The target is a CUE domain-containing protein from Micromonosporaceae, and the sequence used may be just one domain of it. The site is a largely helical surface on which hydrophobic side chains lie among charged and polar ones, with loops alongside.

Target sequence: MNRSVTDDAEAESQVPDAEDGALIEILSVLRQHFPEVDDATVVEHVNDIHKRYAAAPVRDFVPLLVEREARATLTRLTGETVPAPDQRAE

Starting antibody Fv: VH: EVQLVESGAEVKKPGSSVKVSCMASGGSLRNYPISWVRQAPGQGLEWMGGIIPGIDMTNYAQKFQGRVTITADASTSTVYMELSSLRSEDTAVYYCARGPPGSRGFFALHILGVWGQGTTVTVSS VL: QSALTQPASLSGSPGQSITISCSGSSSDIGDYDDVSWYQQHPGKAPKLIIYDVSKRPSGVSDRLSGSKSGTTASLTISGLQAEDEADYYCSSYASGFSAVFGGGTKLTVL

Backbone model:
Amino acid sequence: MNRSVTDDAEAESQVPDAEDGALIEILSVLRQHFPEVDDATVVEHVNDIHKRYAAAPVRDFVPLLVEREARATLTRLTGETVPAPDQRAE
Amino acid sequence: EVQLVESGAEVKKPGSSVKVSCMASGGSLRNYPISWVRQAPGQGLEWMGGIIPGIDMTNYAQKFQGRVTITADASTSTVYMELSSLRSEDTAVYYCARGPPGSRGFFALHILGVWGQGTTVTVSS
Amino acid sequence: QSALTQPASLSGSPGQSITISCSGSSSDIGDYDDVSWYQQHPGKAPKLIIYDVSKRPSGVSDRLSGSKSGTTASLTISGLQAEDEADYYCSSYASGFSAVFGGGTKLTVL
Repeated sequence: MNRSVTDDAEAESQVPDAEDGALIEILSVLRQHFPEVDDATVVEHVNDIHKRYAAAPVRDFVPLLVEREARATLTRLTGETVPAPDQRAE
Repeated sequence: EVQLVESGAEVKKPGSSVKVSCMASGGSLRNYPISWVRQAPGQGLEWMGGIIPGIDMTNYAQKFQGRVTITADASTSTVYMELSSLRSEDTAVYYCARGPPGSRGFFALHILGVWGQGTTVTVSS
Repeated sequence: QSALTQPASLSGSPGQSITISCSGSSSDIGDYDDVSWYQQHPGKAPKLIIYDVSKRPSGVSDRLSGSKSGTTASLTISGLQAEDEADYYCSSYASGFSAVFGGGTKLTVL
């Protein structure tokens, strides 16, 4: 169990807690990997999956599980393989 | 504590556009969902759309799709809402609002802890 | 159109308790859906009074409480005071990256 220094960096600008920050990064990644899927649909799936973990007492792996599940869902919806790794992050 | 300050009241003619600004002071809008909510005279609250400024991700209520545009300048802590093709039924008070820090519901844009003072937009000929 | 149904008006006397309901479908108010409540006095911006079904922001009186059962959320105000006279709105997640408000409840304190 290691707390990252990201809480300190995020605290300098009054940012959301670490789990929220991880989910925002997941949205950014999925948006780039599935550019054909509109933003509202990406958010809908991430949010719906994340809600299933609302009662989980151990939170450390929730973002990882959400990303994996959301990626699988979006892959099924698009019928596509994961986009090439040179896709720009923005 | 963060405060949201909106631009001043507007009087507009039908068919024109309005752009309302919402500036944060005492805090940041980066990575916080920002909603725009309106209220016509004597009516309830109506969600128009929202944005996550840090990743520039937007969504709009279907009623306003095609007429509303929400943009952000995270470096100046300002969000903008532009509504085009105005009609008399767009006469309302327009609010911007932000979720509280550390909220687990920030994606849903329904937890709005900080509100602007509201901008009255009057559409008349 | 609102996916969340509230009574249009309610009234109560000082010192009484009242409960405002907010009913939706299971997709709007399900096991995992959060509900928030807003209080709005005339001419003022709405104020968040309840989030995550039952949590109060700092500075909100413990006379205000929230709960959820099935697809109905409830806001209870105990010990009614004149300052509680206001419009009350519930709100929940709507699909996508969006929100929905109930139609609002006008509370009169007599």

Residues are numbered sequentially along each chain, not by an antibody scheme. Antibody residues are labelled heavy-chain or light-chain, and the residues they contact belong to the target. Every structure and outcome here is a computed prediction, and no binding has been measured. Each candidate carries one mutation and is compared with the current lead, initially the starting antibody.

Q: Heavy-chain S103, in CDR-H3, grazes target D20. What does S103G do?

A: The modelled interaction gets stronger, and this candidate becomes the current lead. The antibody shifts, and the glycine backbone forms a hydrogen bond to D20. Glycine allows backbone angles that serine disfavors, which may let the loop approach the aspartate.

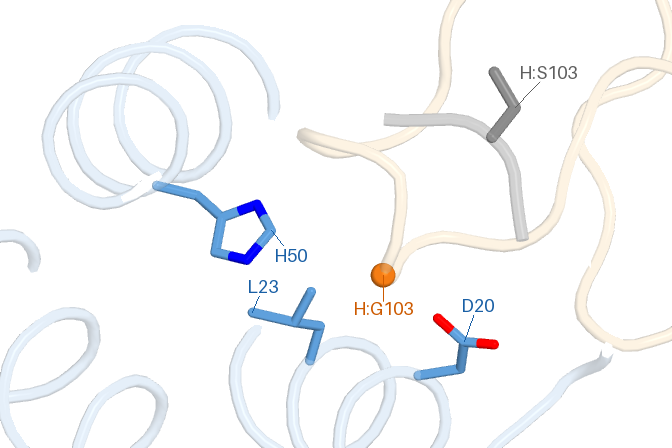
Heavy-chain S103G near target D20, L23 and H50, with the old binder laid onto the new pose; old side chains are gray, new ones orange and target residues blue. Each close-up shows one of several predicted models, with close polar atoms joined by dashes; the discussion ignores those that don't recur across predictions.

Q: Light-chain S95, in CDR-L3, makes only faint contact with target E44. How does S95F compare?

A: The predicted interaction is about the same, so the mutation is not kept. The pose moves and the phenylalanine rests against E44. A ring can cover a glutamate's carbon stem but offers its charge no good partner, which may be why the added contact brings no gain.

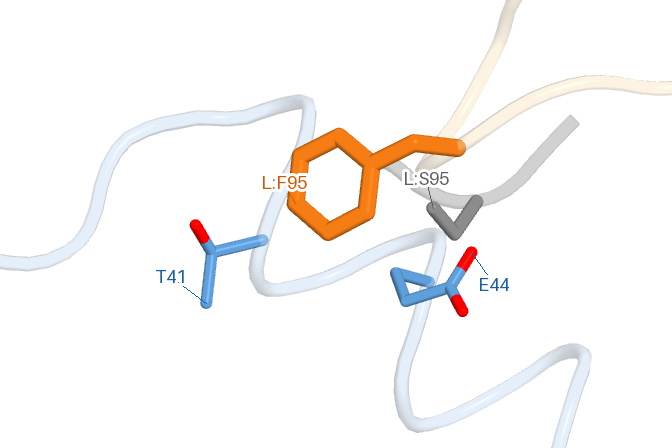
Light-chain S95F with target T41 and E44.

Q: Light-chain Y93, in CDR-L3, hydrogen-bonds to target N47 in the current lead. What follows from Y93F?

A: The mutation is expected to hurt, and tyrosine stays. Phenylalanine still lies against N47, but the hydrogen bond is gone. Since the two residues differ only by a hydroxyl, that group probably matters beside the asparagine's polar amide.

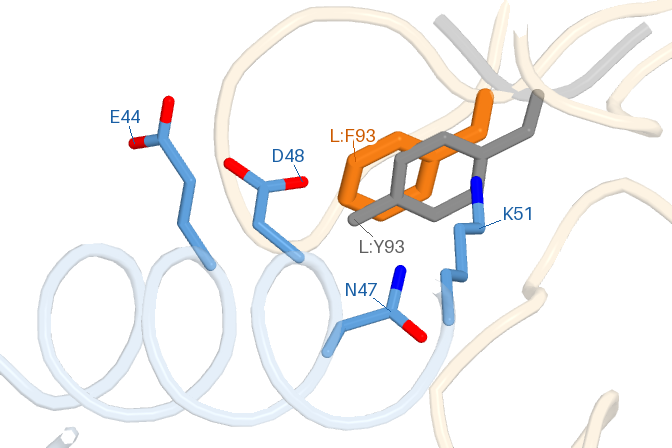
Light-chain Y93F with target E44, N47, D48 and K51.

Q: Heavy-chain F106, in CDR-H3, has no consistent contact with the target in the current lead. What happens with F106Q?

A: The modelled interaction gets much weaker, and the candidate is dropped. The glutamine variant cannot be placed reliably on the target, so contacts do not explain the loss. The ring may support the loop's shape in a way that a flexible, polar side chain cannot.

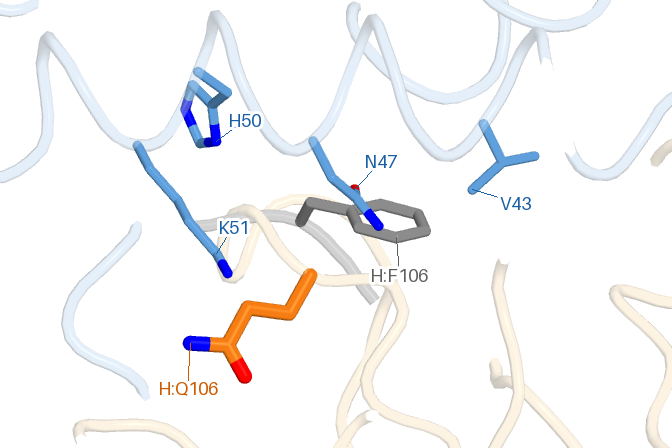
Heavy-chain F106Q with target V43, N47, H50 and K51.

Q: Heavy-chain T58, in CDR-H2, brushes target D39 and A40. What is the effect of T58I?

A: This is expected to hurt badly, so threonine remains. No dependable pose emerges, leaving the cause uncertain. Isoleucine keeps threonine's branching but replaces its hydroxyl with a larger hydrocarbon group, which may sit poorly beside an aspartate.

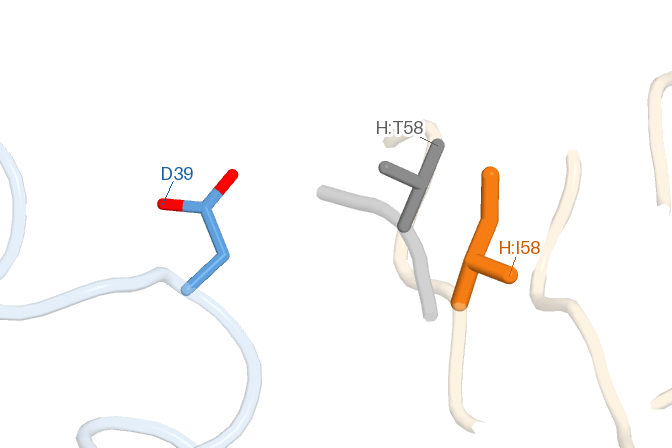
Heavy-chain T58I with target D39.

Q: Heavy-chain N59, also in CDR-H2, lies against target A40. How does N59E fare?

A: The predicted interaction is far weaker, and the current lead is unchanged. There is no trustworthy placement from which to read new contacts. One possibility is that a longer, negatively charged side chain is unwelcome on a helix that already carries target D39 and E44.

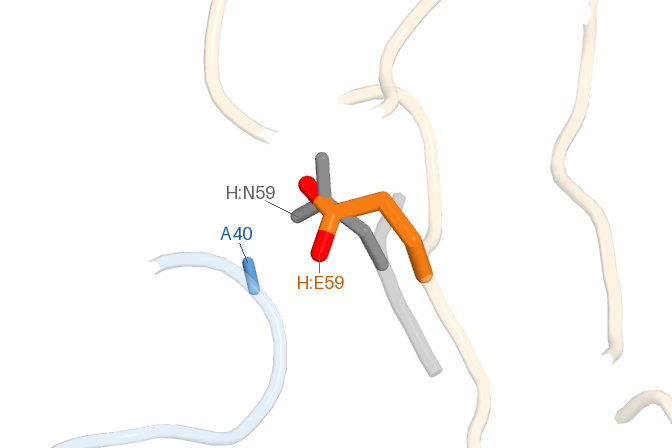
Heavy-chain N59E with target A40.

Q: Light-chain Y51, a framework residue, just reaches target E12. What does Y51L change?

A: The modelled interaction weakens sharply, and the mutation is discarded. The pose becomes uncertain, and so faint an original contact hardly accounts for that. Tyrosine here commonly helps support neighboring antibody loops, a role the smaller leucine may not fill.

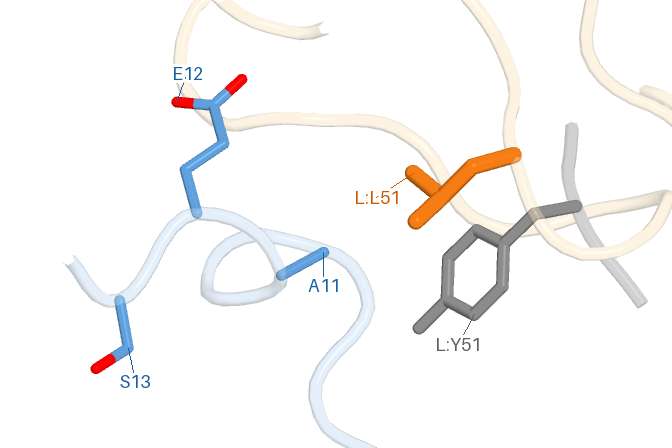
Light-chain Y51L with target A11, E12 and S13.

Q: Heavy-chain R104, in CDR-H3, forms a salt bridge with target D17 in the starting antibody but has no stable partner in the current lead. What comes of R104N?

A: It is expected to help, and it joins heavy-chain S103G in the current lead. The antibody repositions, and the asparagine lightly touches A54. That contact explains little. The gain may instead come from removing a long, charged side chain that has nothing to pair with.

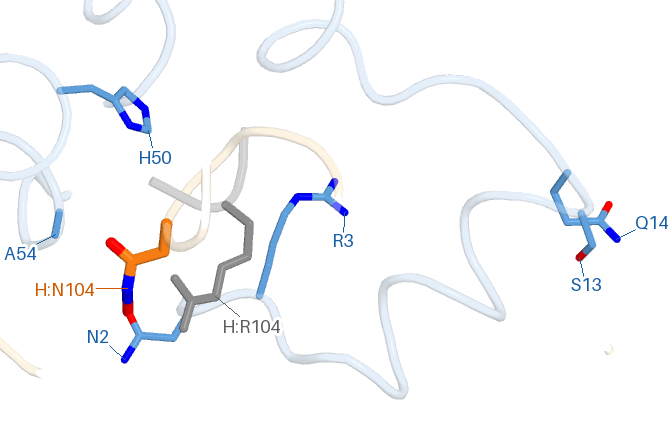
Heavy-chain R104N with target N2, R3, S13, Q14, H50 and A54.

Q: Light-chain S95 still only skims target E44. What does S95F do now that heavy-chain R104N is present?

A: This time the modelled interaction gets weaker, so serine is retained. The ring again presses on E44, and in the shifted pose light-chain Y93 gains a hydrogen bond to that glutamate. These added contacts do not explain the decline. Phenylalanine helps in neither background, consistent with an indifferent match to the acidic residue, though why the two results differ is unclear.

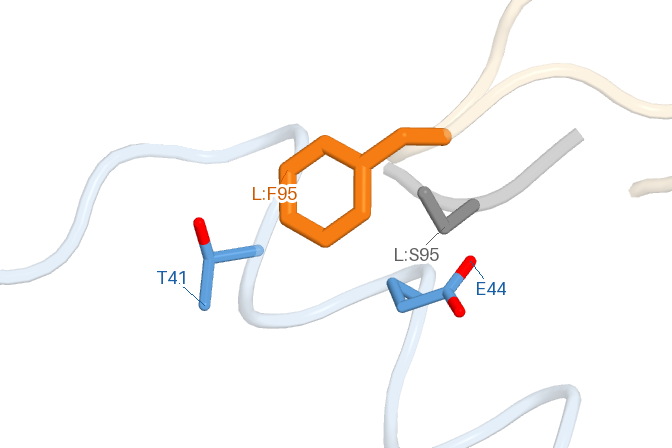
Light-chain S95F with target T41 and E44.

Q: Light-chain F97, in CDR-L3, sits against target A40 and V43. What is the result of F97W?

A: The modelled interaction gets much stronger, and the current lead takes on the mutation. Tryptophan keeps A40 and V43 and extends to E44. As the pose adjusts, heavy-chain I55 gains contact with I24, and heavy-chain F106 with N47. The broader ring probably covers this side of the helix more fully and seats the heavy-chain loops better too.

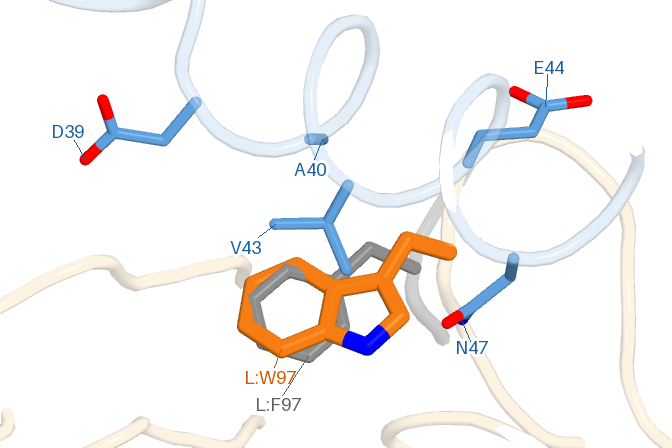
Light-chain F97W with target D39, A40, V43, E44 and N47.

Q: Light-chain Y93 continues to hydrogen-bond to target N47. How does Y93I compare?

A: A weaker interaction is predicted, and the candidate is set aside. The pose changes, and isoleucine makes no lasting contact with the target. Both replacements tried here lose the hydrogen bond, which suggests that the position needs a polar tip with tyrosine's reach.

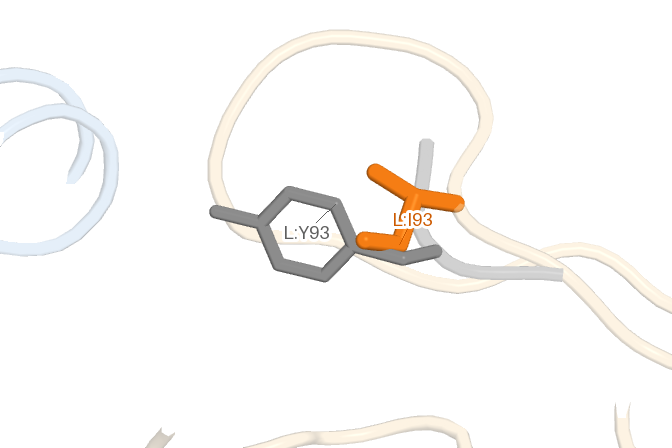
Light-chain Y93I, with the old binder laid onto the new pose and no target residue close enough to draw.

Q: Heavy-chain N31, in CDR-H1, rests on target I24. What happens with N31I?

A: The mutation is expected to help and is carried forward in the current lead. In an adjusted pose, isoleucine contacts P16 and D20 as well as I24. Proline and isoleucine present hydrocarbon surfaces, which likely suit a branched, nonpolar side chain better than an amide.

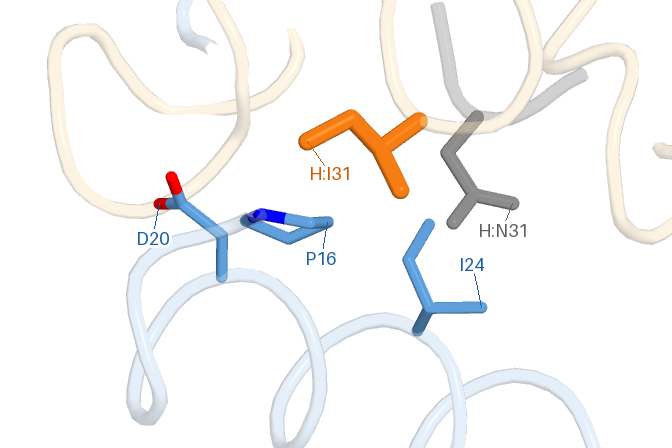
Heavy-chain N31I with target P16, D20 and I24.

Q: Heavy-chain F107, in CDR-H3, nestles against target L23, I24, L27 and V43, while its backbone hydrogen-bonds to N47. What does F107N do?

A: The modelled interaction becomes far weaker, so phenylalanine stays. Asparagine touches only N47, and the interface rearranges. Heavy-chain D56 and T58 lose backbone hydrogen bonds to R31 and D39, respectively, and heavy-chain F106 leaves K51. Heavy-chain I55 now meets S28, heavy-chain F106 meets L23, and the heavy-chain G103 backbone bonds to H50, but these gains do not compensate. The ring appears to anchor the antibody in a hydrophobic patch that a small polar residue cannot fill.

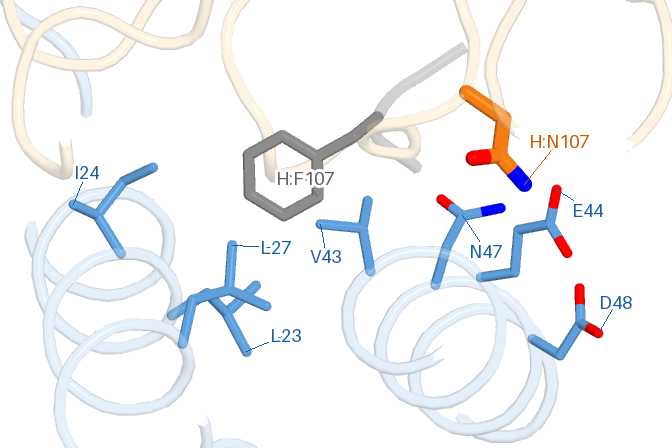
Heavy-chain F107N with target L23, I24, L27, V43, E44, N47 and D48.

Q: Heavy-chain G26, in CDR-H1, makes no regular contact with the target. What follows from G26Q?

A: The predicted interaction is essentially unchanged, and the current lead keeps glycine. Although the pose moves, glutamine finds no target partner either. The position probably lies too far from the interface for this change to matter.

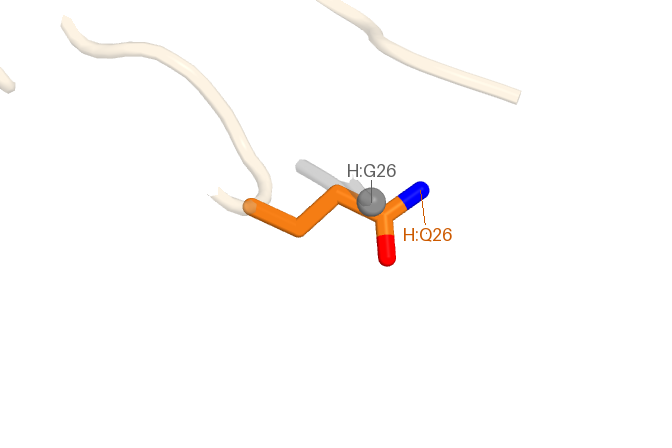
Heavy-chain G26Q, with no target residue close enough to draw.

Q: Heavy-chain I52, in CDR-H2, leans on target V43. How does I52W fare?

A: It is expected to hurt greatly and is not adopted. Tryptophan contacts I24 and L27 in place of V43, and the antibody shifts. Heavy-chain F106 picks up L23, but heavy-chain M57 loses L27 and V42, and heavy-chain D56 loses its backbone hydrogen bond to R31. The large ring seems to crowd an already occupied patch and displace its neighbors.

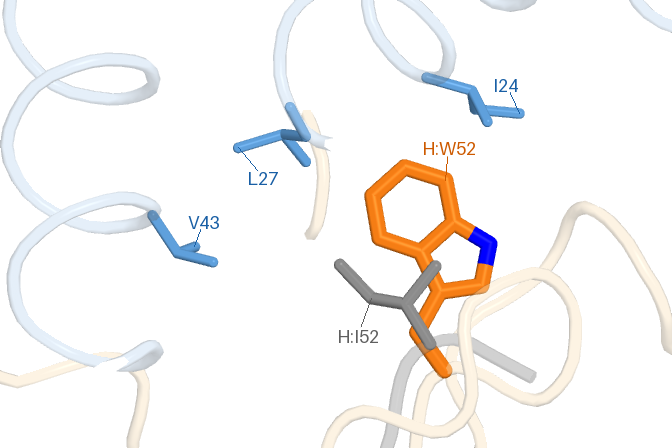
Heavy-chain I52W with target I24, L27 and V43.

The best design overall combines heavy-chain N31I, S103G and R104N with light-chain F97W. Its modelled interaction is far stronger than that of the starting antibody, and its interface is predicted with confidence.

Final sequence: VH: EVQLVESGAEVKKPGSSVKVSCMASGGSLRIYPISWVRQAPGQGLEWMGGIIPGIDMTNYAQKFQGRVTITADASTSTVYMELSSLRSEDTAVYYCARGPPGGNGFFALHILGVWGQGTTVTVSS VL: QSALTQPASLSGSPGQSITISCSGSSSDIGDYDDVSWYQQHPGKAPKLIIYDVSKRPSGVSDRLSGSKSGTTASLTISGLQAEDEADYYCSSYASGWSAVFGGGTKLTVL

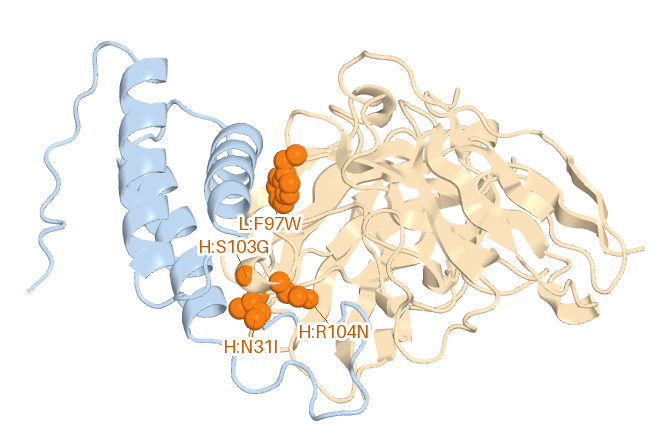
The whole final complex, with the target pale blue, the binder pale orange and side chains that differ from the start as orange spheres.

Against this target, the predictions favor nonpolar coverage of L23, I24, L27 and V43. Heavy-chain F107 supplies the central aromatic ring, with heavy-chain I52, I55 and M57 as aliphatic neighbors. Coverage extends to P16 through a branched hydrophobe at heavy-chain 31, and along A40, V43 and E44 through tryptophan at light-chain 97.

The polar rim is met largely by backbone hydrogen bonds: heavy-chain G103 to D20, heavy-chain I55 and D56 to R31, heavy-chain T58 to D39, and light-chain G96 and W97 to E44. Salt bridges join heavy-chain R98 to E12 and light-chain D34 to K51, though no candidate tests them. The predictions also favor asparagine over arginine at heavy-chain 104, and keeping heavy-chain F106, which finally lies against N47, H50 and K51. Light-chain Y51 and Y93 both do better than their replacements, although neither is a main contact in the final pose.

The changes to avoid are polar replacements for the phenylalanines at heavy-chain 106 and 107, a bulky ring at heavy-chain 52, isoleucine at heavy-chain 58 and glutamate at heavy-chain 59. Phenylalanine at light-chain 95 adds contact without predicted benefit. A larger side chain seems to help only where the surface has both the room and the chemistry for it.